# A minibinder against the methyltransferase RsmD

The target was RsmD from an Acholeplasmataceae bacterium, an enzyme that methylates a guanine in 16S ribosomal RNA.

Target sequence: MRIIAGRNKSRLLETLPGLNTRPMLDAKKEAVFNVMGQFFDGGIVLDLFGGSGALSLEALSRGCSFSYIVEQSQDAFRIISRNVNSLGEESRVRLLNMDYQQALRIFQREGLKFDYVFLDPPFRMKILADIIDFLLSNKMINEGGFIVCQYLLENYQPQETEQLKIVKKYNFKRSELTIYRFGNY

Starting binder, 90 residues: DDAVLLREVPSELLLRIAAIIERELLAAGRLGRFDRRFVRQARSGEPMTRLHLRHLALFLKFSHPSVWREVRRVRREFGVVDPAVDADDN

Modelled complex:
């Protein structure tokens, strides 16, 4: 897997065996950043289910300021850590090896607000509505921020609210990816 | 040190940083979304922590290094030092 654009363009990312079996992963990154922007003048990223760190590291390469990456798996955590170090991004990443619920409570206590949120939980987990409700209820999304979530169609139905508008949906055979924009309209 | 990052920043420091950002970037015609957001937050009296200042520092070092140098000087005057971002002594 490669960084597509920005200061780390063309750099290779390490992945776990089996995690790199999704044939459209680079296409999904490109689709997401086509909607959110090609380059950024800052921004704080949350990647709550880090995997290889691909989305966070792409966002940093494209100009985001800082990323919080959460990963419960020790093997995936080590891969993210190696990718961050390989790219020289240690000063722009806080990497947490813990359950997503623990991380959210820490971020809430710290008063953090995010500009770009990536939610790609394991497919069988039906947790996206709860996570999004937590982020909104605790005012953890900055005005104009984006929430990107991927899910199996049977596990989540995206819904607009007064504060969340769907700006794009993509279908990838087994999964759907929704991009929300947050605002106080 | 995570506990230090949760400490609130004095309002006077926030207002001085906001004034520097607005003066320098407005004059250059470069006042962007994140600059305006920080200035607005500082003037609203919303509490901000040293962690919020770390995020601002990382943004300024990348996007506006000359502004960062001035902001760093004012931060040092208030004793708000963050080794993760203050390693540059230029």
């Amino acid at each position: 897997m490669r960084i597509i654009a920005g200061r780390n363009k063309s750099r290779l990312l390490e992945t776990l065996p089996g995690l790199n079996t999704r044939p459209m992963l680079d296409a999904k990154k490109e689709a997401v950043f086509n909607v959110m922007g090609q380059f950024f003048d800052g921004g704080i990223v949350l990647d709550l289910f880090g995997g290889s760190g691909a989305l966070s590291l792409e966002a940093l390469s494209r100009g985001c300021s800082f990323s919080y990456i959460v990963e419960q798996s020790q093997d995936a955590f080590r891969i993210i850590s190696r990718n961050v170090n390989s790219l020289g991004e240690e000063s722009r990443v806080r990497l947490l090896n813990m359950d997503y619920q623990q991380a959210l409570r820490i971020f809430q206590r710290e008063g953090l607000k995010f500009d770009y949120v990536f939610l790609d939980p394991p497919f069988r987990m039906k947790i996206l509505a709860d996570i999004i409700d937590f982020l909104l209820s605790n005012k953890m999304i900055n005005e104009g921020g984006f929430i990107v979530c991927q899910y199996l169609l049977e596990n989540y139905q995206p819904q607009e609210t007064e504060q969340l508008k769907i700006v794009k949906k993509y279908n990838f055979k087994r999964s759907e990816l929704t991009i929300y924009r947050f605002g106080n309209y | 040190d995570d506990a230090v990052l949760l400490r609130e920043v004095p309002s006077e420091l926030l207002l001085r940083i906001a004034a520097i950002i607005e003066r320098e970037l407005l004059a250059a015609g470069r006042l962007g979304r994140f600059d305006r957001r920080f200035v607005r937050q500082a003037r609203s009296g919303e509490p901000m922590t040293r962690l919020h200042l770390r995020h601002l520092a990382l943004f300024l070092k990348f996007s506006h290094p000359s502004v960062w140098r001035e902001v760093r000087r004012v931060r040092r005057e208030f004793g708000v030092v963050d080794p993760a971002v203050d390693a540059d002594d230029n």

The site centered on the target's strand residues Ile44, Phe66 and Tyr68. Around them lay the Asp41–Gly42–Gly43 loop, further loops carrying Arg92, Gly111, Leu112, Asp115 and Asn142, and a helix bearing Glu110. The binder met this surface mainly with helices 3 and 4, its His55 lying against all three central residues and hydrogen-bonding to Tyr68.

All structures and binding outcomes here were computed from models of the complex, and none was measured. Substitutions were always in the binder, and each variant was built on and compared with the reference, the best design up to that point.

## Helix 3 and the periphery

The Arg37Phe variant's predicted affinity for the target decreased. Arg37, in helix 3, had formed a salt bridge with the target's Asp115 and rested against its Asn142. A phenyl ring cannot pair with a carboxylate, which probably explained the loss, although the variant could not be placed reliably on the target.

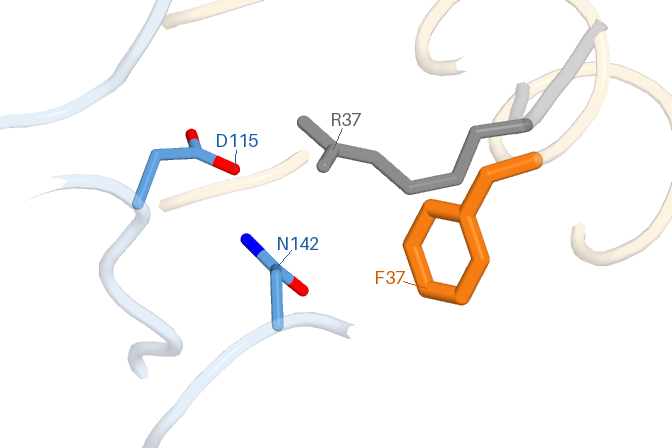
Arg37Phe laid onto the earlier design's pose by the target's Asp115 and Asn142, with the old side chain gray, the new one orange and target residues blue. Throughout, dashed lines are the polar contacts of just the one model drawn; the description keeps to bonds found in a majority of the models.

Arg30Gln left the binder sticking about as tightly as before, by prediction. Neither side chain at this loop position made lasting contact with the target, and the reference kept its arginine.

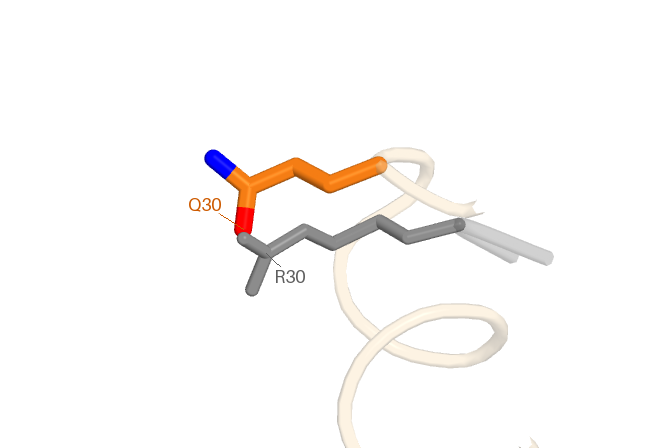
Arg30Gln, with no target residue near enough to draw.

Leu6Gln + Arg33Lys + Glu46Leu seemed to hurt modeled binding. Leu6 in helix 1 had leaned on the target's Glu110, Arg33 in helix 3 had sat near the like charge of the target's Arg181, and Glu46, in a loop, had paired with the target's Lys113. Leucine could not keep that salt bridge, but with three changes and no dependable docked model, the blame could not be assigned.

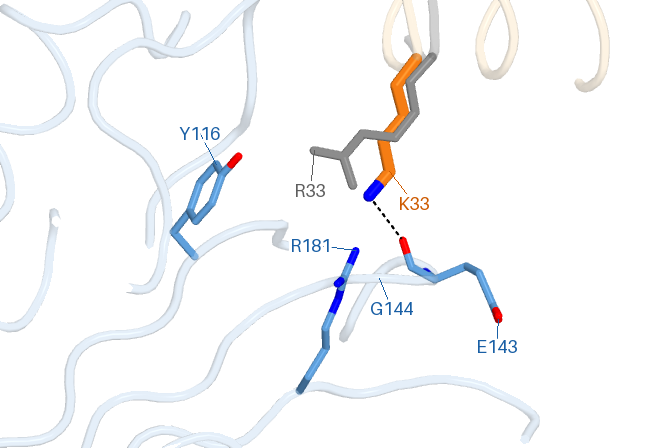
Arg33Lys with the target's Tyr116, Glu143, Gly144 and Arg181.

## Helix 4 and the glycine loop

The Phe59Tyr form was predicted to perform better than the starting design, and became the reference. Phe59, in helix 4, had lain against the target's Asp41 and Gly42; tyrosine kept those contacts and also reached Ser65. I read this as a good place for a ring with a polar tip, able to cover the glycine while offering a hydroxyl to polar neighbors.

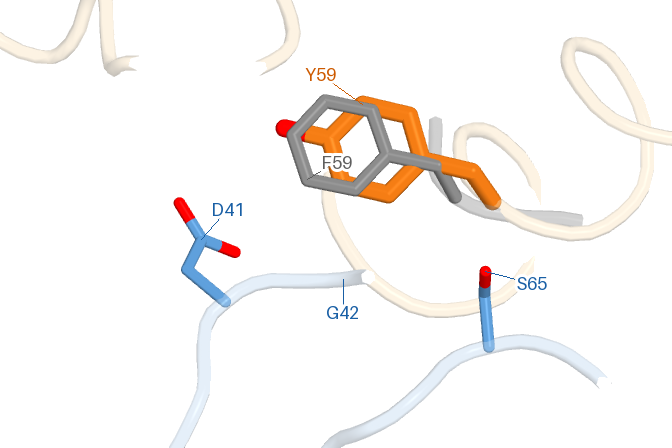
Phe59Tyr with the target's Asp41, Gly42 and Ser65.

The Leu51Phe variant's computed affinity fell sharply. In the reference, Leu51 of helix 4 nestled against the target's Glu110 and Leu112. The variant gave no trustworthy complex, so I could only infer that a larger, rigid ring fitted poorly there.

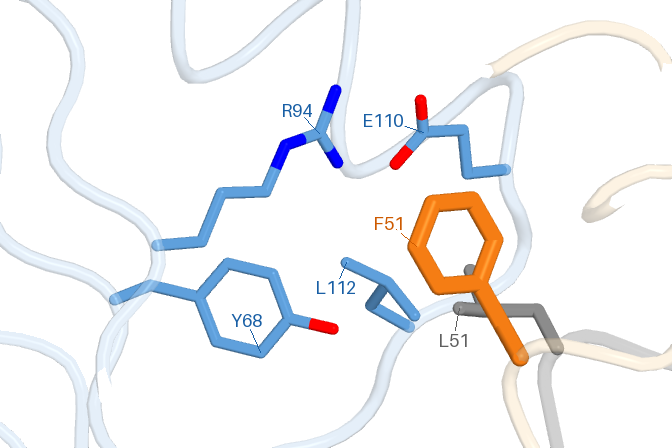
Leu51Phe with the target's Tyr68, Arg94, Glu110 and Leu112.

Put simply, Phe34Leu was expected to make the binder stick less tightly. From helix 3, the ring had covered the target's Asp41, Gly42, Gly43 and Asp115, whereas leucine reached only Gly42. The binder's Leu51 also lost touch with the target's Glu110. Glycines leave backbone exposed for a flat ring to lie on, and the reduced coverage plausibly cost something in this setting.

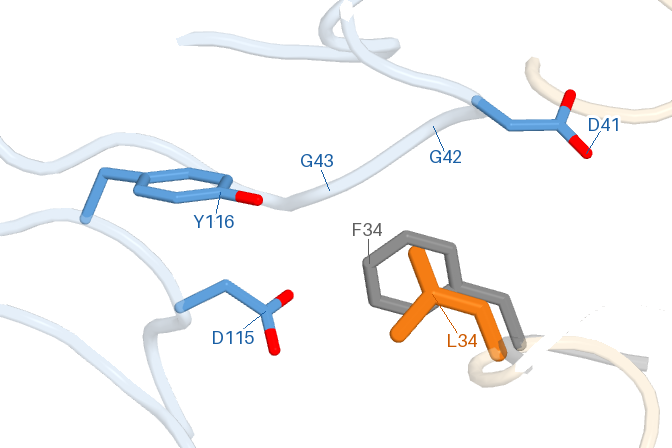
Phe34Leu with the target's Asp41, Gly42, Gly43, Asp115 and Tyr116.

His52Tyr appeared to harm binding in the prediction. His52, in helix 4, had hydrogen-bonded to the backbone of the target's Gly111, while tyrosine found no stable partner, presumably because its hydroxyl sat too far out. Along the same helix, Phe62 shifted from the target's Arg92 toward its Gly63.

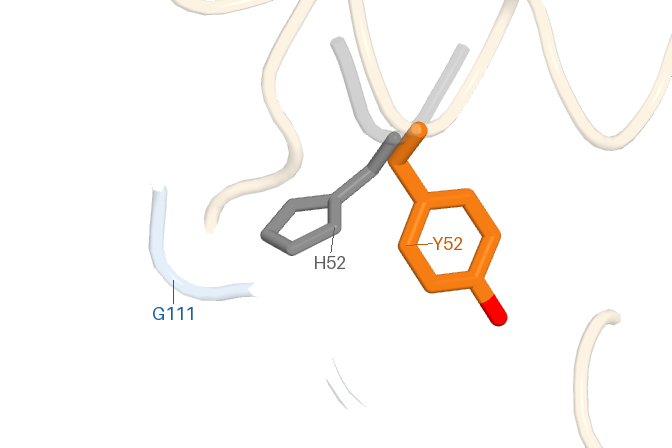
His52Tyr with the target's Gly111.

The Leu6Ile + Arg37Lys + Leu51Ser form was predicted to perform far worse than the reference, and its position on the target was uncertain. The original side chains had engaged the target's Glu110, Asp115, Asn142 and Leu112. Lysine kept the charge at 37 but lacked arginine's broad hydrogen-bonding group, and serine removed most of the nonpolar surface at 51. Any of the three substitutions could have contributed.

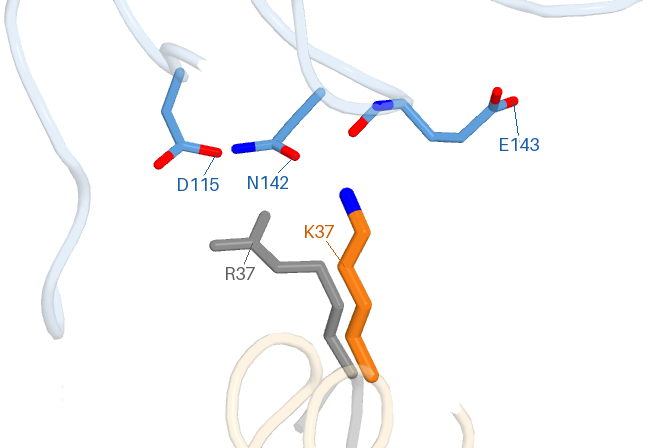
Arg37Lys laid onto the earlier design's pose, with the target's Asp115, Asn142 and Glu143.

The Phe62Asp variant's predicted affinity increased, and it became the reference, with Tyr59 retained. Phe62, in helix 4, had rested against the target's Arg7 and Arg92, and aspartate formed a salt bridge with Arg92. This positively charged edge of the site apparently suited a carboxylate better than a hydrophobic ring.

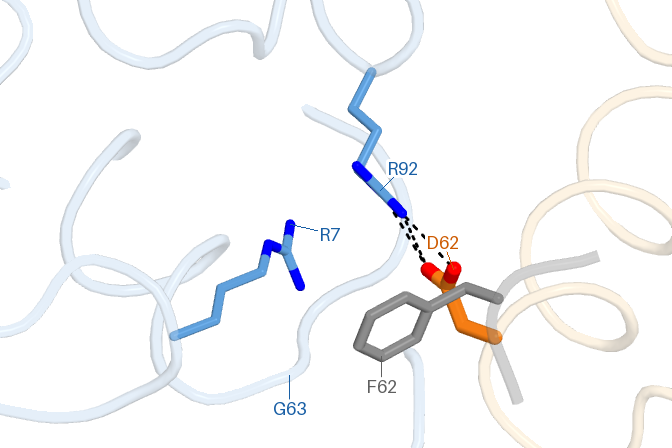
Phe62Asp with the target's Arg7, Gly63 and Arg92.

## The binder's framework and helix 3

Arg30Gln, now made alongside Tyr59 and Asp62, was predicted to make the binder stick much less tightly. Again neither residue held on to the target, and the only contact change was a salt bridge gained between the binder's Asp2 and the target's Arg94. The contacts did not explain the drop, and the earlier neutral result had not carried over to this background.

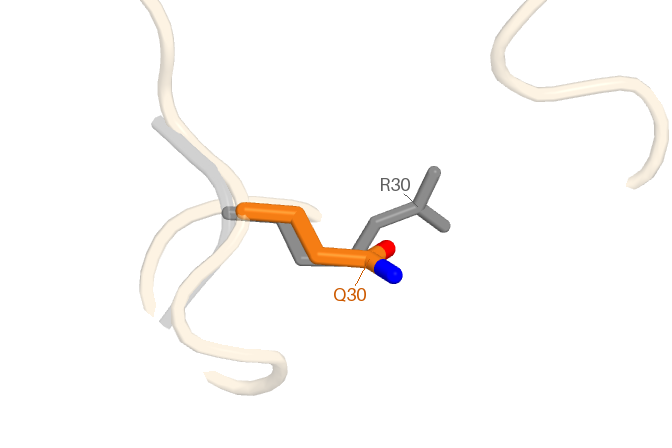
Arg30Gln, again with no target residue within drawing range.

Phe34Ala + Arg37Gln + Leu58Phe seemed to hurt modeled binding badly. Ala34 no longer reached the target's glycine loop, and Gln37 hydrogen-bonded to the target's Asn142 but gave up the Asp115 salt bridge. In helix 4, Leu58 had touched the target's Phe66, whereas the new ring lay against Ser91 and Arg92 instead. The binder's Leu51 also slipped off the target's Glu110, and Arg33 moved away from the target's Arg181. The losses probably added up, but their shares could not be separated.

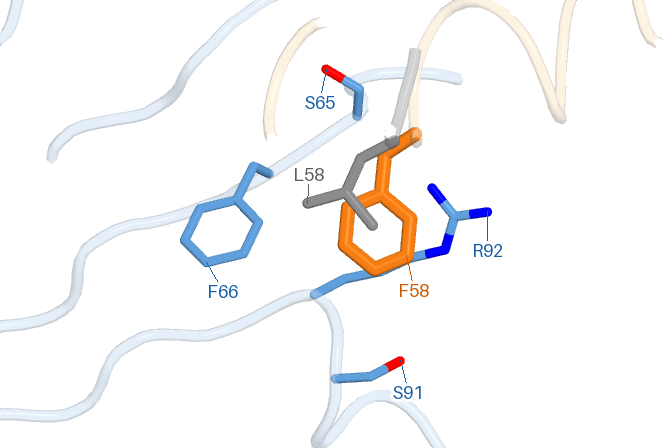
Leu58Phe with the target's Ser65, Phe66, Ser91 and Arg92.

The Arg33Pro form performed far worse than the reference in the prediction. Proline made no persistent target contact, and removing the like-charge approach to the target's Arg181 should, if anything, have been welcome. My suspicion fell on the backbone, since proline lacks an amide hydrogen and could have distorted helix 3 just ahead of Phe34 and Arg37.

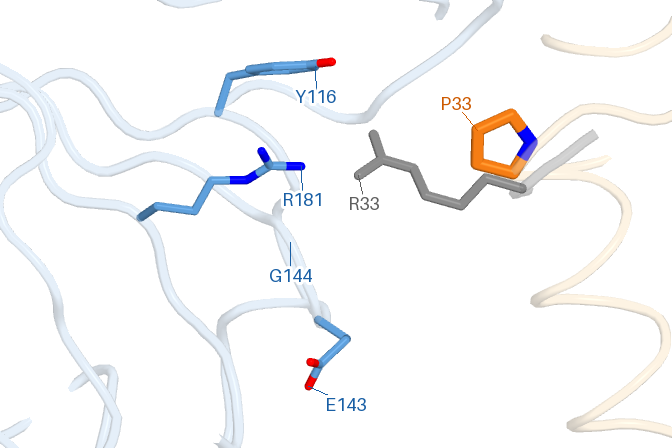
Arg33Pro with the target's Tyr116, Glu143, Gly144 and Arg181.

The Ala19Ser variant's computed affinity decreased. Neither side chain at this helix 2 position engaged the target, and the only change, the binder's Asp2 leaving the like-charged target residue Glu110, offered no explanation. Serine favors helices less than alanine does, so an effect on the fold was possible.

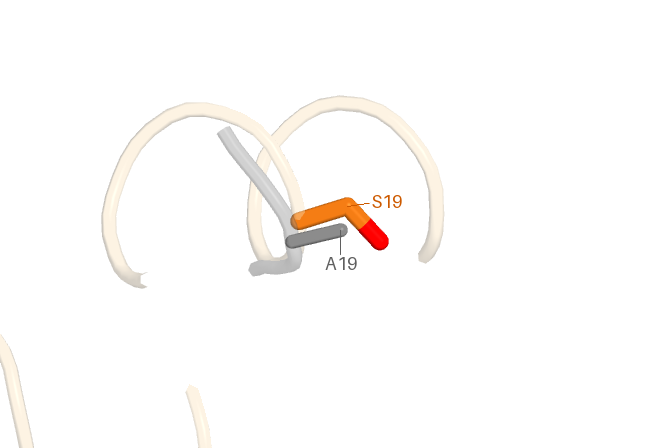
Ala19Ser, with no target residue close enough to show.

## Around Asp115 and the flanks of the site

Leu6Glu + Arg37Leu + Asp62Glu was expected to loosen the binder's grip greatly. Glu6 paired with the target's Arg109 but stayed against Glu110, now a like charge. Glu62 bridged to the target's Arg7 as well as Arg92, while Leu37 kept Asn142 and lost Asp115. Elsewhere, the binder's Arg33 turned from Arg181 to Asp115, its Asp2 paired with Arg94, and its Phe34 reached Ile44. The added salt bridges did not rescue the combination.

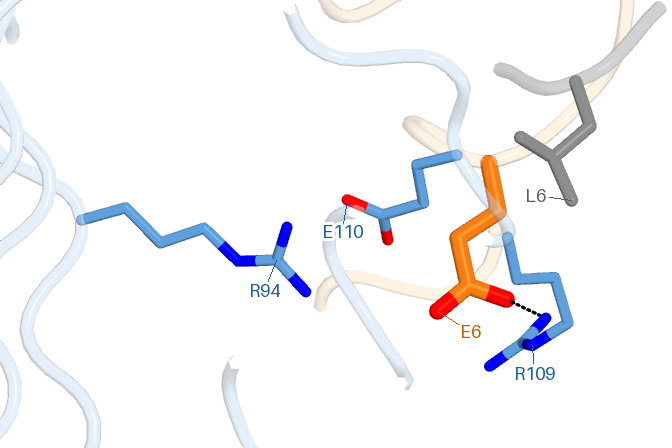
Leu6Glu with the target's Arg94, Arg109 and Glu110.

Arg37Leu alone seemed to do severe harm to predicted binding, so it could have accounted for the preceding result. Leucine again touched the target's Asn142 without pairing with Asp115. The binder's Arg33 left the target's Arg181, took up Asp115 and contacted Gly144, yet did not compensate. Together with Arg37Phe, this suggested that the salt bridge needed to come from position 37 itself.

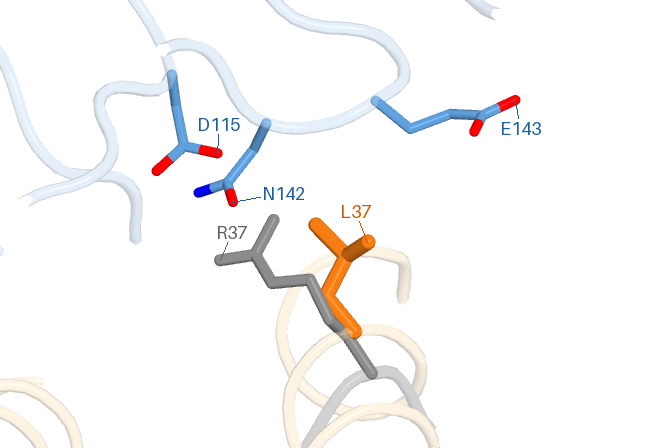
Arg37Leu with the target's Asp115, Asn142 and Glu143.

The Arg33His + Arg37Met + Leu51Met form was computed to perform far worse than the reference. His33 hydrogen-bonded to the backbone of the target's Glu143, and Met37 lay against Asn142 and Glu143, but neither paired with Asp115. Met51 gave up the target's Glu110 and Leu112 and merely grazed Phe66, Tyr68 and Arg94. New contacts from the binder's Phe34, Gln41 and Leu58 to the target's Ile44, Lys113 and Arg92, respectively, were not enough. The result fitted a need for Arg37 and Leu51 without isolating either.

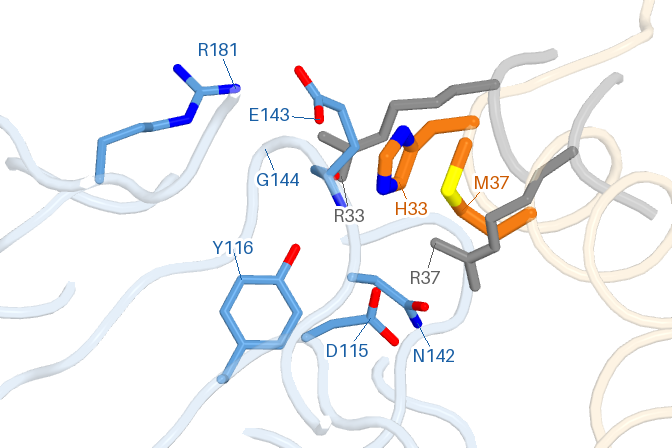
Arg33His + Arg37Met with the target's Asp115, Tyr116, Asn142, Glu143, Gly144 and Arg181.

The Phe34Val + Glu46Asp + Leu58Met variant's predicted affinity increased, and all three substitutions were carried forward. Val34 touched only the target's Gly42, Asp46 lost what had become a faint contact with the target's Lys113, and Met58 kept the contact with Phe66. Meanwhile the binder's Arg33 left the target's Arg181 and joined Arg37 on Asp115. Trading a repulsion for a salt bridge may have offset the reduced coverage at 34, which Phe34Leu had suffered without that gain. No single substitution could be credited.

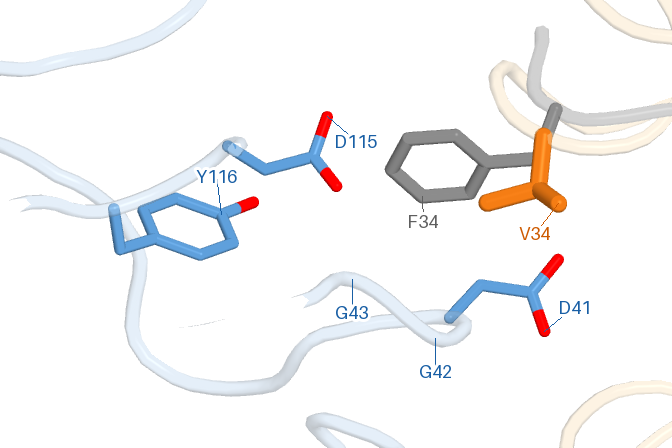
Phe34Val with the target's Asp41, Gly42, Gly43, Asp115 and Tyr116.

## What the target wants from a binder

The best design overall carried Phe34Val + Glu46Asp + Leu58Met + Phe59Tyr + Phe62Asp. It was predicted to bind far better than the start, with a confidently modeled interface.

Final binder: DDAVLLREVPSELLLRIAAIIERELLAAGRLGRVDRRFVRQARSGDPMTRLHLRHLAMYLKDSHPSVWREVRRVRREFGVVDPAVDADDN

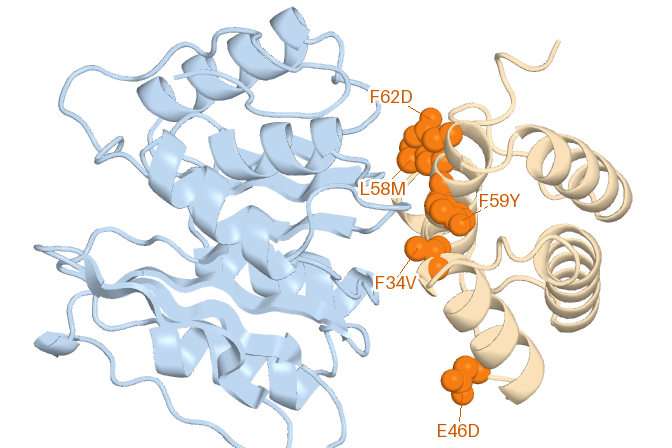
The final complex, with the target pale blue, the binder pale orange and side chains that differ from the start as orange spheres.

The predictions favored, above all, arginine at binder position 37, paired with the target's Asp115; every variant that replaced it fared worse. Arg33 supported it in the final model, also hydrogen-bonding to the target's Tyr116. Position 34 took a hydrophobic side chain over the target's Gly42, though a smaller one succeeded only alongside other changes.

Along helix 4, they favored leucine at 51 against the target's Glu110 and Leu112, histidine at 52 for the Gly111 backbone, and leucine or methionine at 58 against Phe66. Tyrosine was preferred at 59, where it ended up hydrogen-bonded to the target's Asp41, and aspartate at 62, opposite Arg92. The binder's His55 on the central strands and its Ser63, hydrogen-bonded to the target's Asp41, were never varied, so their importance remained untested.

The models argued against uncharged residues at 37, phenylalanine at 51, tyrosine at 52 and proline at 33. They also cautioned against treating Ala19 and Arg30 as free to change merely because they lay away from the target.